# Refining a nanobody against human ENPP4

The starting design is a 119-residue nanobody with no reliably predicted position on its target, human ectonucleotide pyrophosphatase/phosphodiesterase 4 (ENPP4). All structures here are computed, and each effect comes from comparing predicted interfaces, not from measurement.

Target sequence: LPPKLLLVSFDGFRADYLKNYEFPHLQNFIKEGVLVEHVKNVFITKTFPNHYSIVTGLYEESHGIVANSMYDAVTKKHFSDSNDKDPFWWNEAVPIWVTNQLQENRSSAAAMWPGTDVPIHDTISSYFMNYNSSVSFEERLNNITMWLNNSNPPVTFATLYWEEPDASGHKYGPEDKENMSRVLKKIDDLIGDLVQRLKMLGLWENLNVIITSDHGMTQCSQDRLINLDSCIDHSYYTLIDLSPVAAILPKINRTEVYNKLKNCSPHMNVYLKEDIPNRFYYQHNDRIQPIILVADEGWTIVLNESSQKLGDHGYDNSLPSMHPFLAAHGPAFHKGYKHSTINIVDIYPMMCHILGLKPHPNNGTFGHTKCLLVDQWCI

Starting nanobody: EVQLVESGGGVVQPGRSLRLSCAASGFTVSSAWMGWVRQAPGKGLEWIGDIYRGGSRFYNPSLKSLVTISRDDSTNTLYLQMNSLRAEDTAIYYCATGKDYYSIAFDIWGKGTLVTVSS

Predicted complex (target, then binder):
């Protein structure tokens, strides 16, 4: 029997939510499987880049999805979360669902995972849903389980994406215990539904399931604003992305724009592209703009004096508040094992191993995750 | 004591709609796996659909376009909406729940409500 894997993302699920809130269903899932308490994601700590890093094993500069808003100077193309369907943006890497379904007698299925409704290298997921945030978790779950149970050739790799707790984290902020408790309880109930459905369909015993996320969330405040308009006139640059990592395309001499920005706020770092810290692995792609501004945690870059967000992400990937978790259960995984930390790029080679796929060149390290797997000598 | 009481059955003309109710006591419907099952005269039990604790709903594929399951936390009631009724929908309709959250079998059943579809 070919191995099967379901990869689930709950967007914006900060790692320490697990210890600060109650998750009876997720805790049962973890008890019979594995937990990685802390996943170090890629910079910038945004949704599109980190979801693509999970499925390619690559840093953003290598896979080309470098932000949720991008501009390519050679082609003059723009990318956003409402304009993300051009294969041009996605073709700098090969995601695992493409590699999987090109194998003999295998299919891939997707319920809303970023990029799965785009033909990448002329290949689109065998079964997929066009992205629509109004589609309920139950409909996504129904489709994914139907495809896992009834497809020919069989679906061996499936993805499922849900927008919470990210949406609520932005709206309320992670420090709003009352609202976040309600939101996180609902997510735990949905995890319970997922597990129950897999059991009811007879899939549970032979399906590997990974539950993870792309990034965390930090508290914002009207007291922590950086007003870009107070430092530089709009006419001097084109704004490609704003907060918390602003992407600045100069309209005049780059050094002049840099000089106007460098002392704008003590709560913001201003980098020329070649000076971006090497630890970000965020330099070697034409989609990374000549100047980036990186706000300190909890600070918001604005063009006026107000912001509507109470929580945000995208900050330095060394910050614990930006890190998600990973939990997994299934025949490939140990039971009751807890691991402290992996890099988000390590998930890809682990998944390739579970599925028996040859990984493309990537930035992950299989050794970091081998202790999660029953077929690896570790202890 | 856990109890389930179905109501809303009766004689209805073909093509019409009908909503059945299941009043629950002894537990909260919003936190339970619950479902509907029917038995036509001389036939075995036929699963209609269910609603999971988290609100996810699953239906018998042959009935999916004809039925909707919902619940109301304020009245602690589960509902079955049936549309475009046909003579073959004549059956006793049961509400049921599982004992435990991860149960895959209904353990607790109501007494049923008869629906007769007849012109």
């Amino acid at each position: 029997l070919p191995p099967k894997l379901l990869l689930v993302s709950f967007d914006g699920f900060r790692a320490d939510y697990l210890k600060n809130y109650e998750f009876p269903h997720l805790q049962n899932f973890i008890k019979e499987g594995v937990l990685v308490e802390h996943v170090k994601n890629v910079f910038i700590t945004k949704t599109f880049p980190n979801h693509y890093s999970i499925v390619t094993g690559l840093y953003e500069e290598s896979h080309g999805i470098v932000a949720n808003s991008m501009y390519d100077a050679v082609t003059k193309k723009h990318f956003s979360d409402s304009n993300d369907k051009d294969p041009f943006w996605w073709n700098e890497a090969v995601p695992i669902w493409v590699t999987n379904q090109l194998q003999e007698n295998r299919s891939s299925a997707a319920a809303m995972w970023p990029g799965t409704d785009v033909p990448i290298h002329d290949t689109i997921s065998s079964y997929f849903m066009n992205y629509n945030s109004s589609v309920s978790f139950e409909e996504r779950l129904n489709n994914i389980t139907m495809w896992l149970n009834n497809s020919n050739p069989p679906v061996t790799f499936a993805t499922l994406y849900w927008e919470e707790p990210d949406a609520s984290g932005h709206k309320y902020g992670p420090e709003d215990k009352e609202n976040m408790s309600r939101v996180l309880k609902k997510i735990d109930d949905l995890i319970g539904d997922l597990v129950q459905r897999l059991k009811m369909l007879g899939l549970w015993e032979n399906l590997n399931v990974i539950i993870t996320s792309d990034h965390g969330m930090t508290q914002c405040s009207q007291d922590r604003l950086i007003n870009l308009d107070s430092c530089i006139d709009h006419s001097y640059y084109t704004l490609i992305d704003l907060s918390p990592v602003a992407a600045i395309l100069p309209k005049i001499n780059r050094t002049e724009v840099y000089n106007k920005l460098k002392n704008c706020s003590p709560h913001m770092n201003v980098y020329l592209k070649e000076d971006i810290p090497n630890r970000f692995y965020y330099q070697h792609n034409d989609r990374i703009q000549p100047i980036i501004l990186v706000a300190d945690e909890g600070w918001t870059i604005v063009l006026n004096e107000s912001s509507q967000k109470l929580g945000d992400h995208g900050y330095d990937n060394s910050l614990p508040s930006m890190h998600p978790f990973l939990a997994a259960h299934g025949p490939a995984f140990h039971k009751g094992y807890k691991h402290s930390t992996i890099n988000i790029v390590d998930i890809y080679p682990m998944m390739c191993h579970i599925l028996g796929l040859k990984p493309h060149p990537n930035n992950g390290t299989f050794g970091h995750t081998k202790c999660l797997l029953v077929d690896q000598w570790c202890i | 004591e856990v109890q389930l009481v179905e109501s809303g059955g009766g004689v209805v003309q073909p093509g019409r709609s009908l909503r059945l109710s299941c009043a629950a006591s002894g537990f909260t419907v919003s936190s339970a796996w619950m479902g509907w099952v029917r038995q036509a005269p001389g036939k075995g039990l036929e699963w209609i659909g269910d609603i999971y604790r988290g609100g996810s709903r699953f239906y018998n594929p042959s009935l999916k376009s004809l039925v909707t399951i919902s619940r109301d936390d304020s009245t602690n009631t589960l509902y079955l909406q049936m549309n475009s009724l046909r003579a073959e929908d004549t059956a006793i309709y049961y509400c049921a729940t599982g004992k435990d959250y991860y149960s895959i079998a209904f353990d607790i059943w109501g007494k049923g409500t008869l629906v007769t579809v007849s012109s």

Residues are numbered sequentially along each chain, not by an antibody scheme. Every change is made in the nanobody, on the best design so far.

## 1. Ala32→Asn

This change puts a polar amide in place of a CDR1 methyl group that has no assignable contacts. Predicted affinity stays just as poor, and the starting design is kept. The nanobody still has no settled position, so no partner can be named for Asn32.

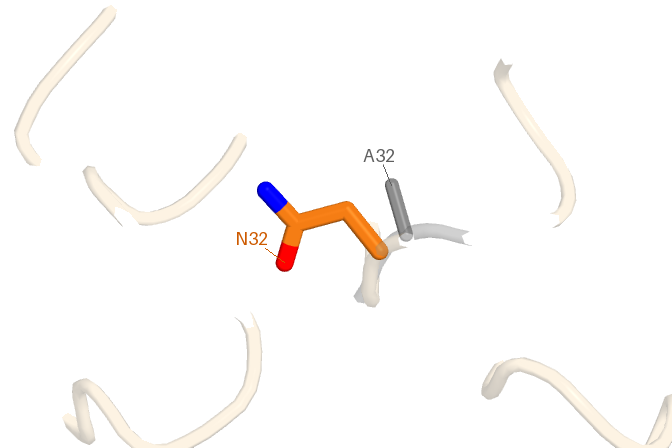
Ala32→Asn, with the old binder overlaid on the new pose, the old side chain gray and the new one orange; target residues, blue in close-ups, are too distant to appear. Throughout, dashed lines are the polar contacts of just the one model drawn; the text follows the consensus of the predictions, so the two can differ.

## 2. Ala32→Asn + Gly35→Ser + Thr97→Lys

Asn32 now comes with a hydroxyl in CDR1 and a positive charge at the base of CDR3. None of the replaced residues has a known partner. The design fares as poorly in silico as the start and is dropped. The added polar groups leave its placement unresolved.

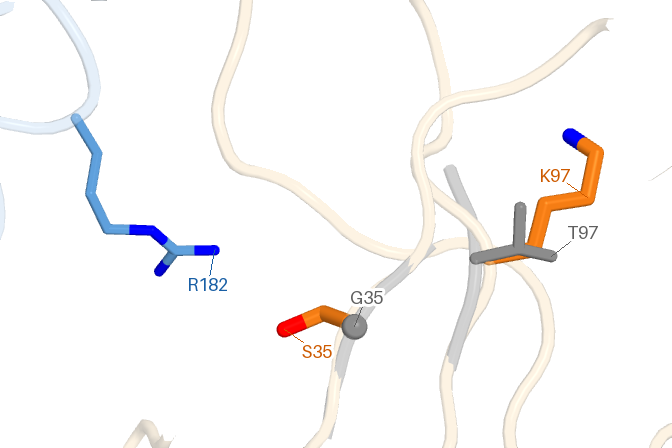
Gly35→Ser and Thr97→Lys with target Arg182, the old binder overlaid on the new pose.

## 3. Ser103→Tyr

A small CDR3 residue without defined contacts becomes a large aromatic one. No gain in affinity is expected, so Ser103 stays. Tyrosine is common in antibody interfaces, but adding one here yields no dependable binding mode.

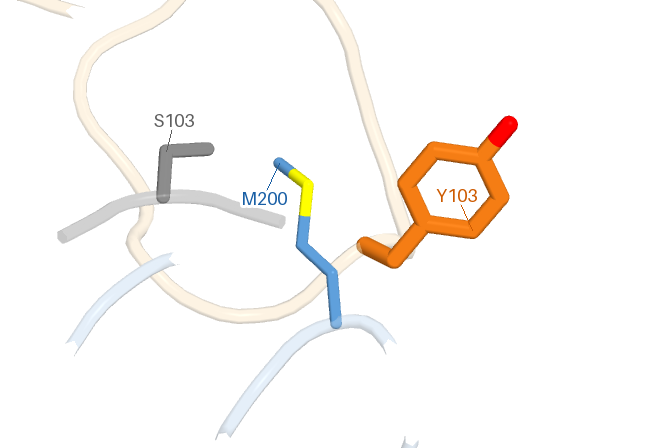
Ser103→Tyr with target Met200, the old binder overlaid on the new pose.

## 4. Arg53→Tyr

In CDR2, a flexible, positively charged arginine with no established partner gives way to a neutral ring. Predicted affinity is far higher, and Tyr53 is carried forward.

The nanobody now settles on a helical patch. Tyr53 packs against target His25, Asp189, Gly192 and Gln196, hydrogen-bonds to Gln196, and makes a backbone hydrogen bond with Asp193. Because glycine has no side chain, target Gly192 probably leaves a shallow hollow in the helix that suits a flat ring, while the polar rim accommodates the hydroxyl.

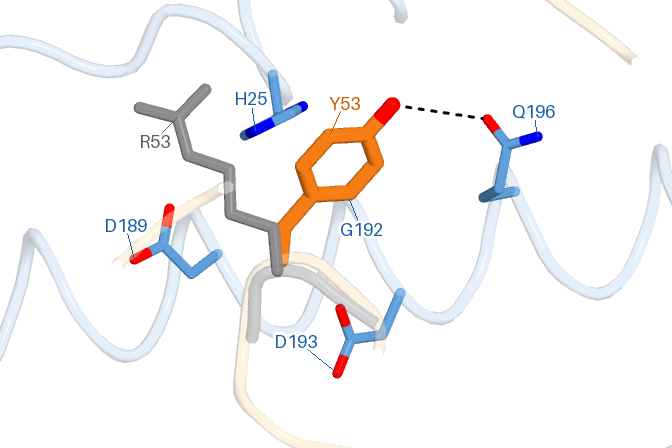
Arg53→Tyr among target His25, Asp189, Gly192, Asp193 and Gln196.

## 5. Tyr52→Gln

The neighbouring Tyr52 lies against target Asp193, Gln196 and Arg197. With glutamine there, the design underperforms in silico, so the tyrosine stays.

Gln52 still touches target Asp193 and Gln196 but loses Arg197. Binder Tyr53 also loses contact with target Asp189, and binder Ser103 its backbone hydrogen bond with target Gln196. New packing against target Glu138 and Pro24 apparently does not compensate. The broad ring may both cover the helix and steady its neighbours.

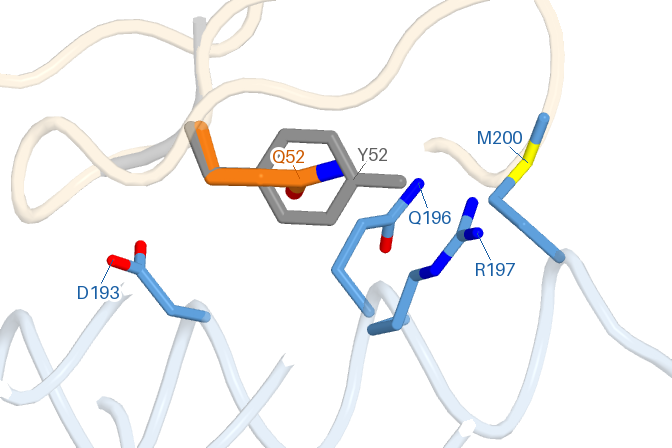
Tyr52→Gln with target Asp193, Gln196, Arg197 and Met200.

## 6. Gly35→Ser + Arg57→Lys + Tyr102→Glu

Gly35 has no persistent target contact, Arg57 in CDR2 forms a salt bridge and a backbone hydrogen bond with target Glu138, and Tyr102 in CDR3 grazes target Lys31. Replacing all three leaves predicted affinity about the same, and the changes are set aside.

Lys57 keeps the salt bridge but not the backbone bond, while Glu102 pairs with target Lys199. Binder Phe58 comes away from target Leu141 and Asn142, and target Met200 exchanges binder Trp33 for Ile104. The gains and losses may cancel.

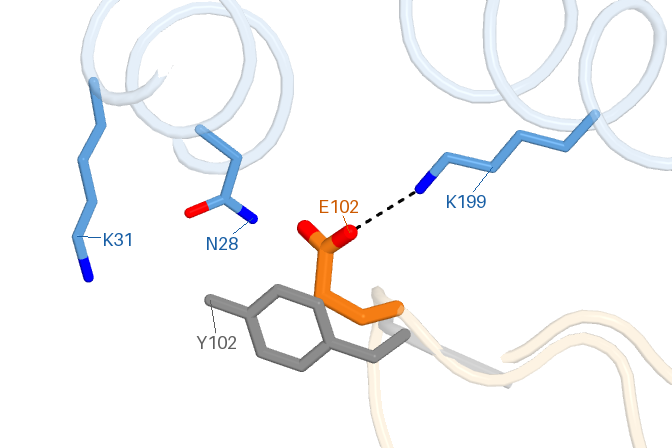
Tyr102→Glu with target Asn28, Lys31 and Lys199.

## 7. Trp33→Phe + Thr97→Lys + Tyr102→Glu

Trp33 in CDR1 rests on target Gln196 and Met200, Thr97 has no lasting contact, and Tyr102 brushes target Lys31. This design roughly matches the best design so far in silico and is not adopted.

The smaller Phe33 reaches Gln196 but not Met200, and Lys97 finds no partner. Glu102 hydrogen-bonds to target Asn28 and both packs and forms a salt bridge with target Lys199. These polar gains might offset the reduced hydrophobic cover, though the effects cannot be separated.

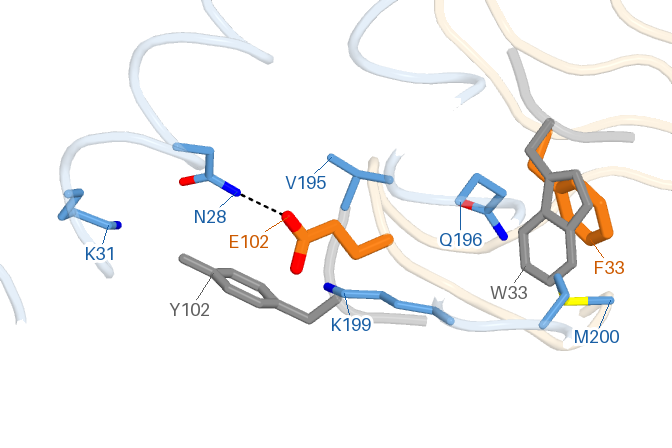
Tyr102→Glu and Trp33→Phe with target Asn28, Lys31, Val195, Gln196, Lys199 and Met200.

## 8. Thr97→Lys + Lys99→Glu + Tyr102→Glu

Of these CDR3 residues, only Tyr102 reaches the target, lightly, at Lys31. The combination is expected to enhance affinity, and all three changes are carried forward.

Lys97 and Glu99 make no stable target contact, and Glu102 only skims target Lys199. New packing appears elsewhere, between binder Arg57 and target Glu138 and between binder Ile104 and target Met200. An indirect effect of loop shape or charge is plausible, but no single change can take the credit.

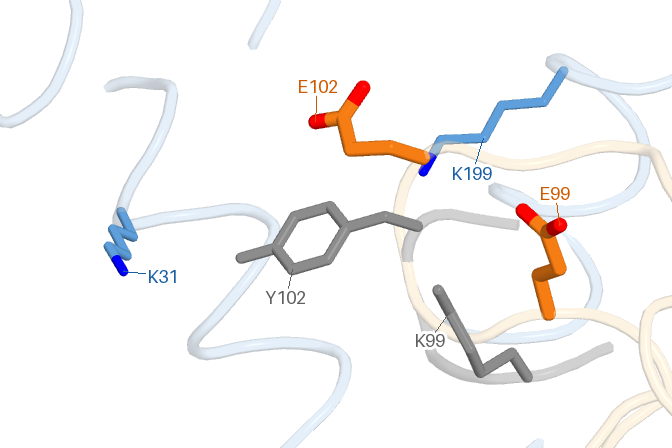
Tyr102→Glu and Lys99→Glu with target Lys31 and Lys199.

## 9. Ala32→Asn + Gly35→Ser

Neither of these small CDR1 residues engages the target consistently. Making them larger and more polar has little effect on predicted affinity, so Ala32 and Gly35 remain. Asn32 and Ser35 also find no partners, which probably explains the indifference.

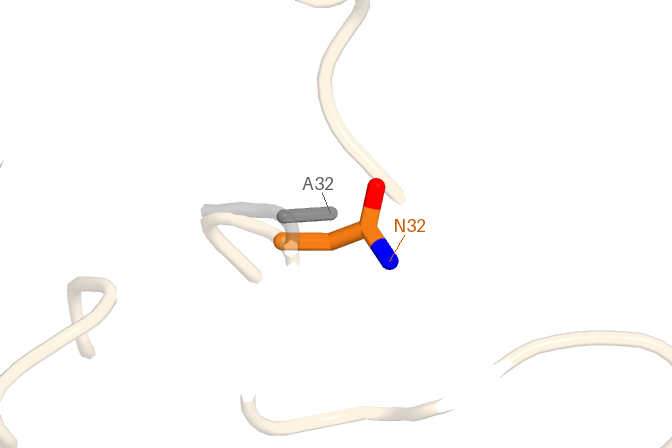
Ala32→Asn, with no target residue near enough to draw.

## 10. Tyr52→His + Tyr53→Asn + Gly55→Asn

Together, the two tyrosines cover target His25, Asp189, Gly192, Asp193, Gln196 and Arg197, while Gly55 makes a backbone hydrogen bond with Asp193. The design underperforms in silico by a wide margin and is discarded.

The nanobody can no longer be placed reliably. Histidine and asparagine offer less packing surface than tyrosine, and replacing glycine may strain the CDR2 turn. Any of these could contribute.

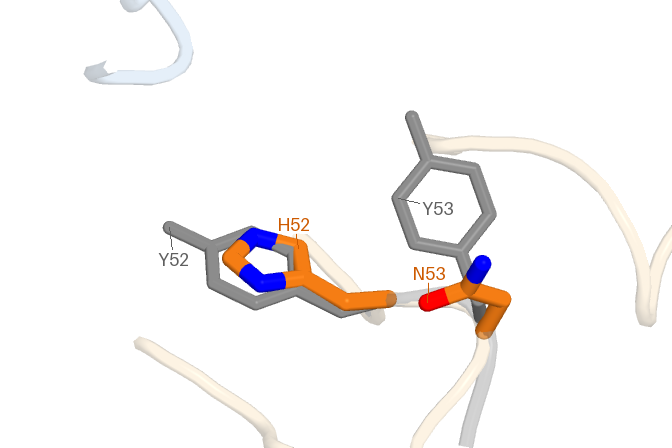
Tyr53→Asn and Tyr52→His, the old binder overlaid on the new pose, with no target residue in drawing range.

## 11. Arg57→Lys

Arg57 holds target Glu138 through packing, a salt bridge and a backbone hydrogen bond. Lysine, now tried alone, is expected to reduce affinity, and arginine is retained.

Lys57 preserves both polar interactions but loses the packing. Backbone hydrogen bonds from binder Gly55 to target Asp193 and binder Ser103 to target Gln196 also vanish, although CDR3 gains contacts with target Val195 and Lys199. Arginine's flat guanidinium group seems to supply a fit that charge alone does not. The accompanying changes in design 6 may have masked this cost.

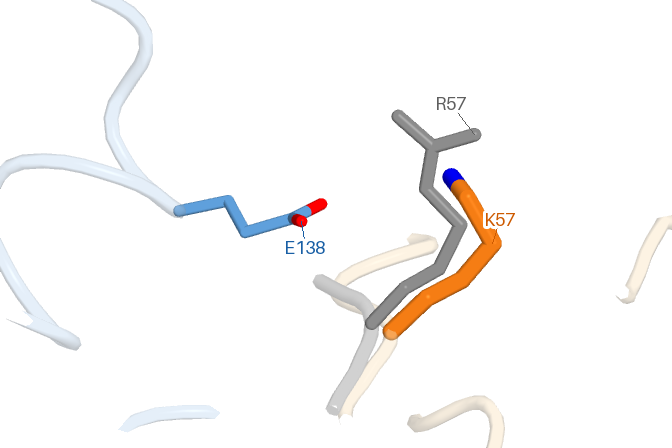
Arg57→Lys beside target Glu138.

## 12. Glu102→Gln + Ile108→His

Glu102 lies just within reach of target Lys199, and Ile108, at the end of CDR3, has no regular target contact. The pair of changes slightly outperforms the best design so far in silico and is kept.

Gln102 makes the same glancing contact, and His108 stays off the target. The contacts do not explain the small gain, but they suggest that position 102 need not be negatively charged.

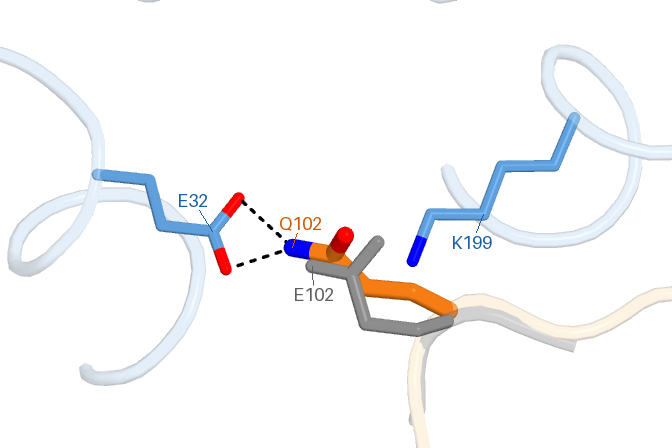
Glu102→Gln with target Glu32 and Lys199.

## 13. Trp33→Phe + Gly35→Ser

Trp33 sits against target Gln196 and Met200, whereas Gly35 has no sustained contact. Predicted affinity is lower with the two changes, and neither is kept.

Phe33 touches both of tryptophan's partners, Ser35 touches none, and hydrogen bonds even appear elsewhere, to target Arg197 and His25. The contacts therefore offer no clear cause. Each change has appeared in a neutral combination, so the cost may depend on context.

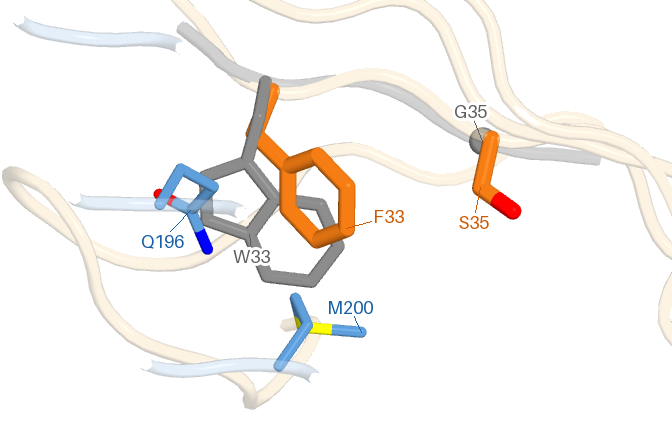
Trp33→Phe and Gly35→Ser with target Gln196 and Met200.

## 14. Ala32→Asn + Trp33→Phe + Gln102→Glu

Ala32 lacks a target partner, Trp33 covers target Gln196 and Met200, and Gln102 grazes target Lys199. Expected affinity hardly moves, and the best design so far stands.

Asn32 remains unengaged, Phe33 loses Met200, and Glu102 brushes target Asn28 and Lys199. Binder Ser31 gains hydrogen bonds to target Lys185 and Asp189, perhaps making up for the smaller ring.

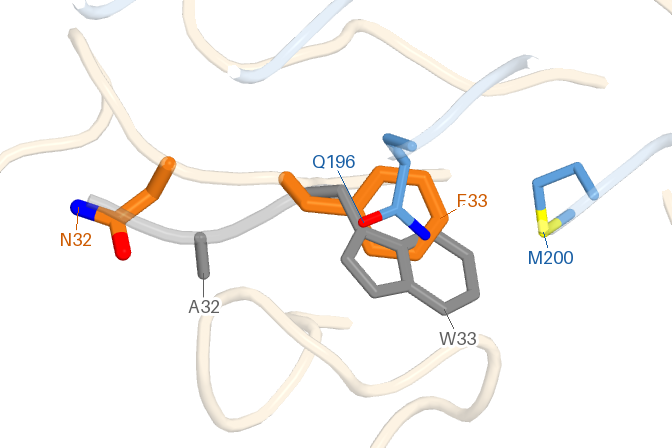
Trp33→Phe and Ala32→Asn with target Gln196 and Met200.

## 15. Glu99→Lys

Glu99, which makes no persistent target contact, reverts to the original lysine. The two versions perform about equally in silico, so Glu99 stays.

Lys99 also lacks a partner, though binder Tyr101 gains a hydrogen bond to target Lys31. The sign of the charge at position 99 seems to matter little here, which hints that it was not the main source of the gain in design 8.

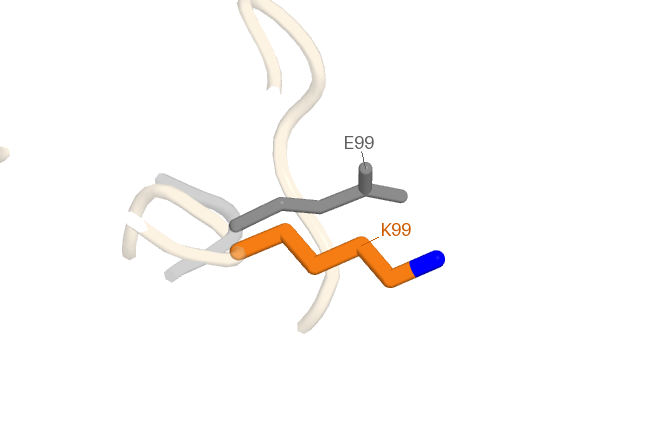
Glu99→Lys, with no target residue close enough to show.

## What this target wants from a binder

The best design overall is design 12, which carries Arg53→Tyr + Thr97→Lys + Lys99→Glu + Tyr102→Gln + Ile108→His. Its predicted affinity is far higher than that of the start, and its interface is modelled with moderate confidence.

Final nanobody: EVQLVESGGGVVQPGRSLRLSCAASGFTVSSAWMGWVRQAPGKGLEWIGDIYYGGSRFYNPSLKSLVTISRDDSTNTLYLQMNSLRAEDTAIYYCAKGEDYQSIAFDHWGKGTLVTVSS

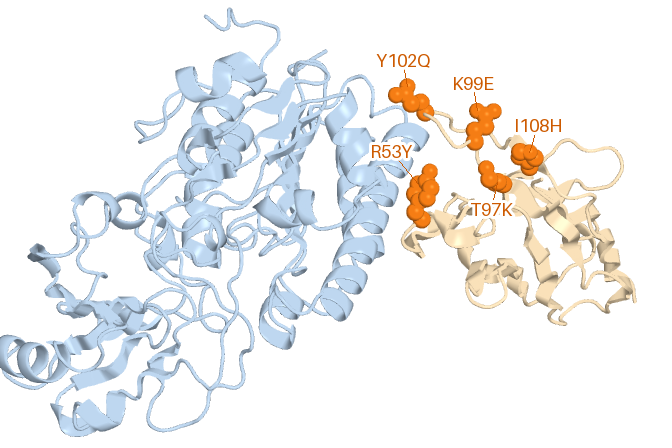
The final complex, with the target pale blue, the binder pale orange and the side chains that differ from the start as orange spheres.

The predictions favor an interface led by CDR2. Binder Tyr53 lies over target Gly192, and binder Tyr52 spans target Asp193, Gln196 and Arg197. The small binder residues Gly54, Gly55 and Ser56 then surround target Asp193 with backbone hydrogen bonds. At position 57, arginine is preferred to lysine opposite target Glu138.

Hydrophobic side chains complete the modelled site: binder Trp33 and Ile104 meet target Met200, and binder Phe58 meets target Leu141, Asn142 and Arg197. Positions 58 and 104 were never varied, and tryptophan is the safer choice at 33, although phenylalanine is tolerated in some combinations. Position 102 accepts glutamine or glutamate near target Lys199, while positions 32 and 99 appear permissive.

The predictions argue against shrinking the CDR2 tyrosines, especially while also replacing Gly55, and against giving up close packing in that loop for an extra salt bridge at the edge of the site.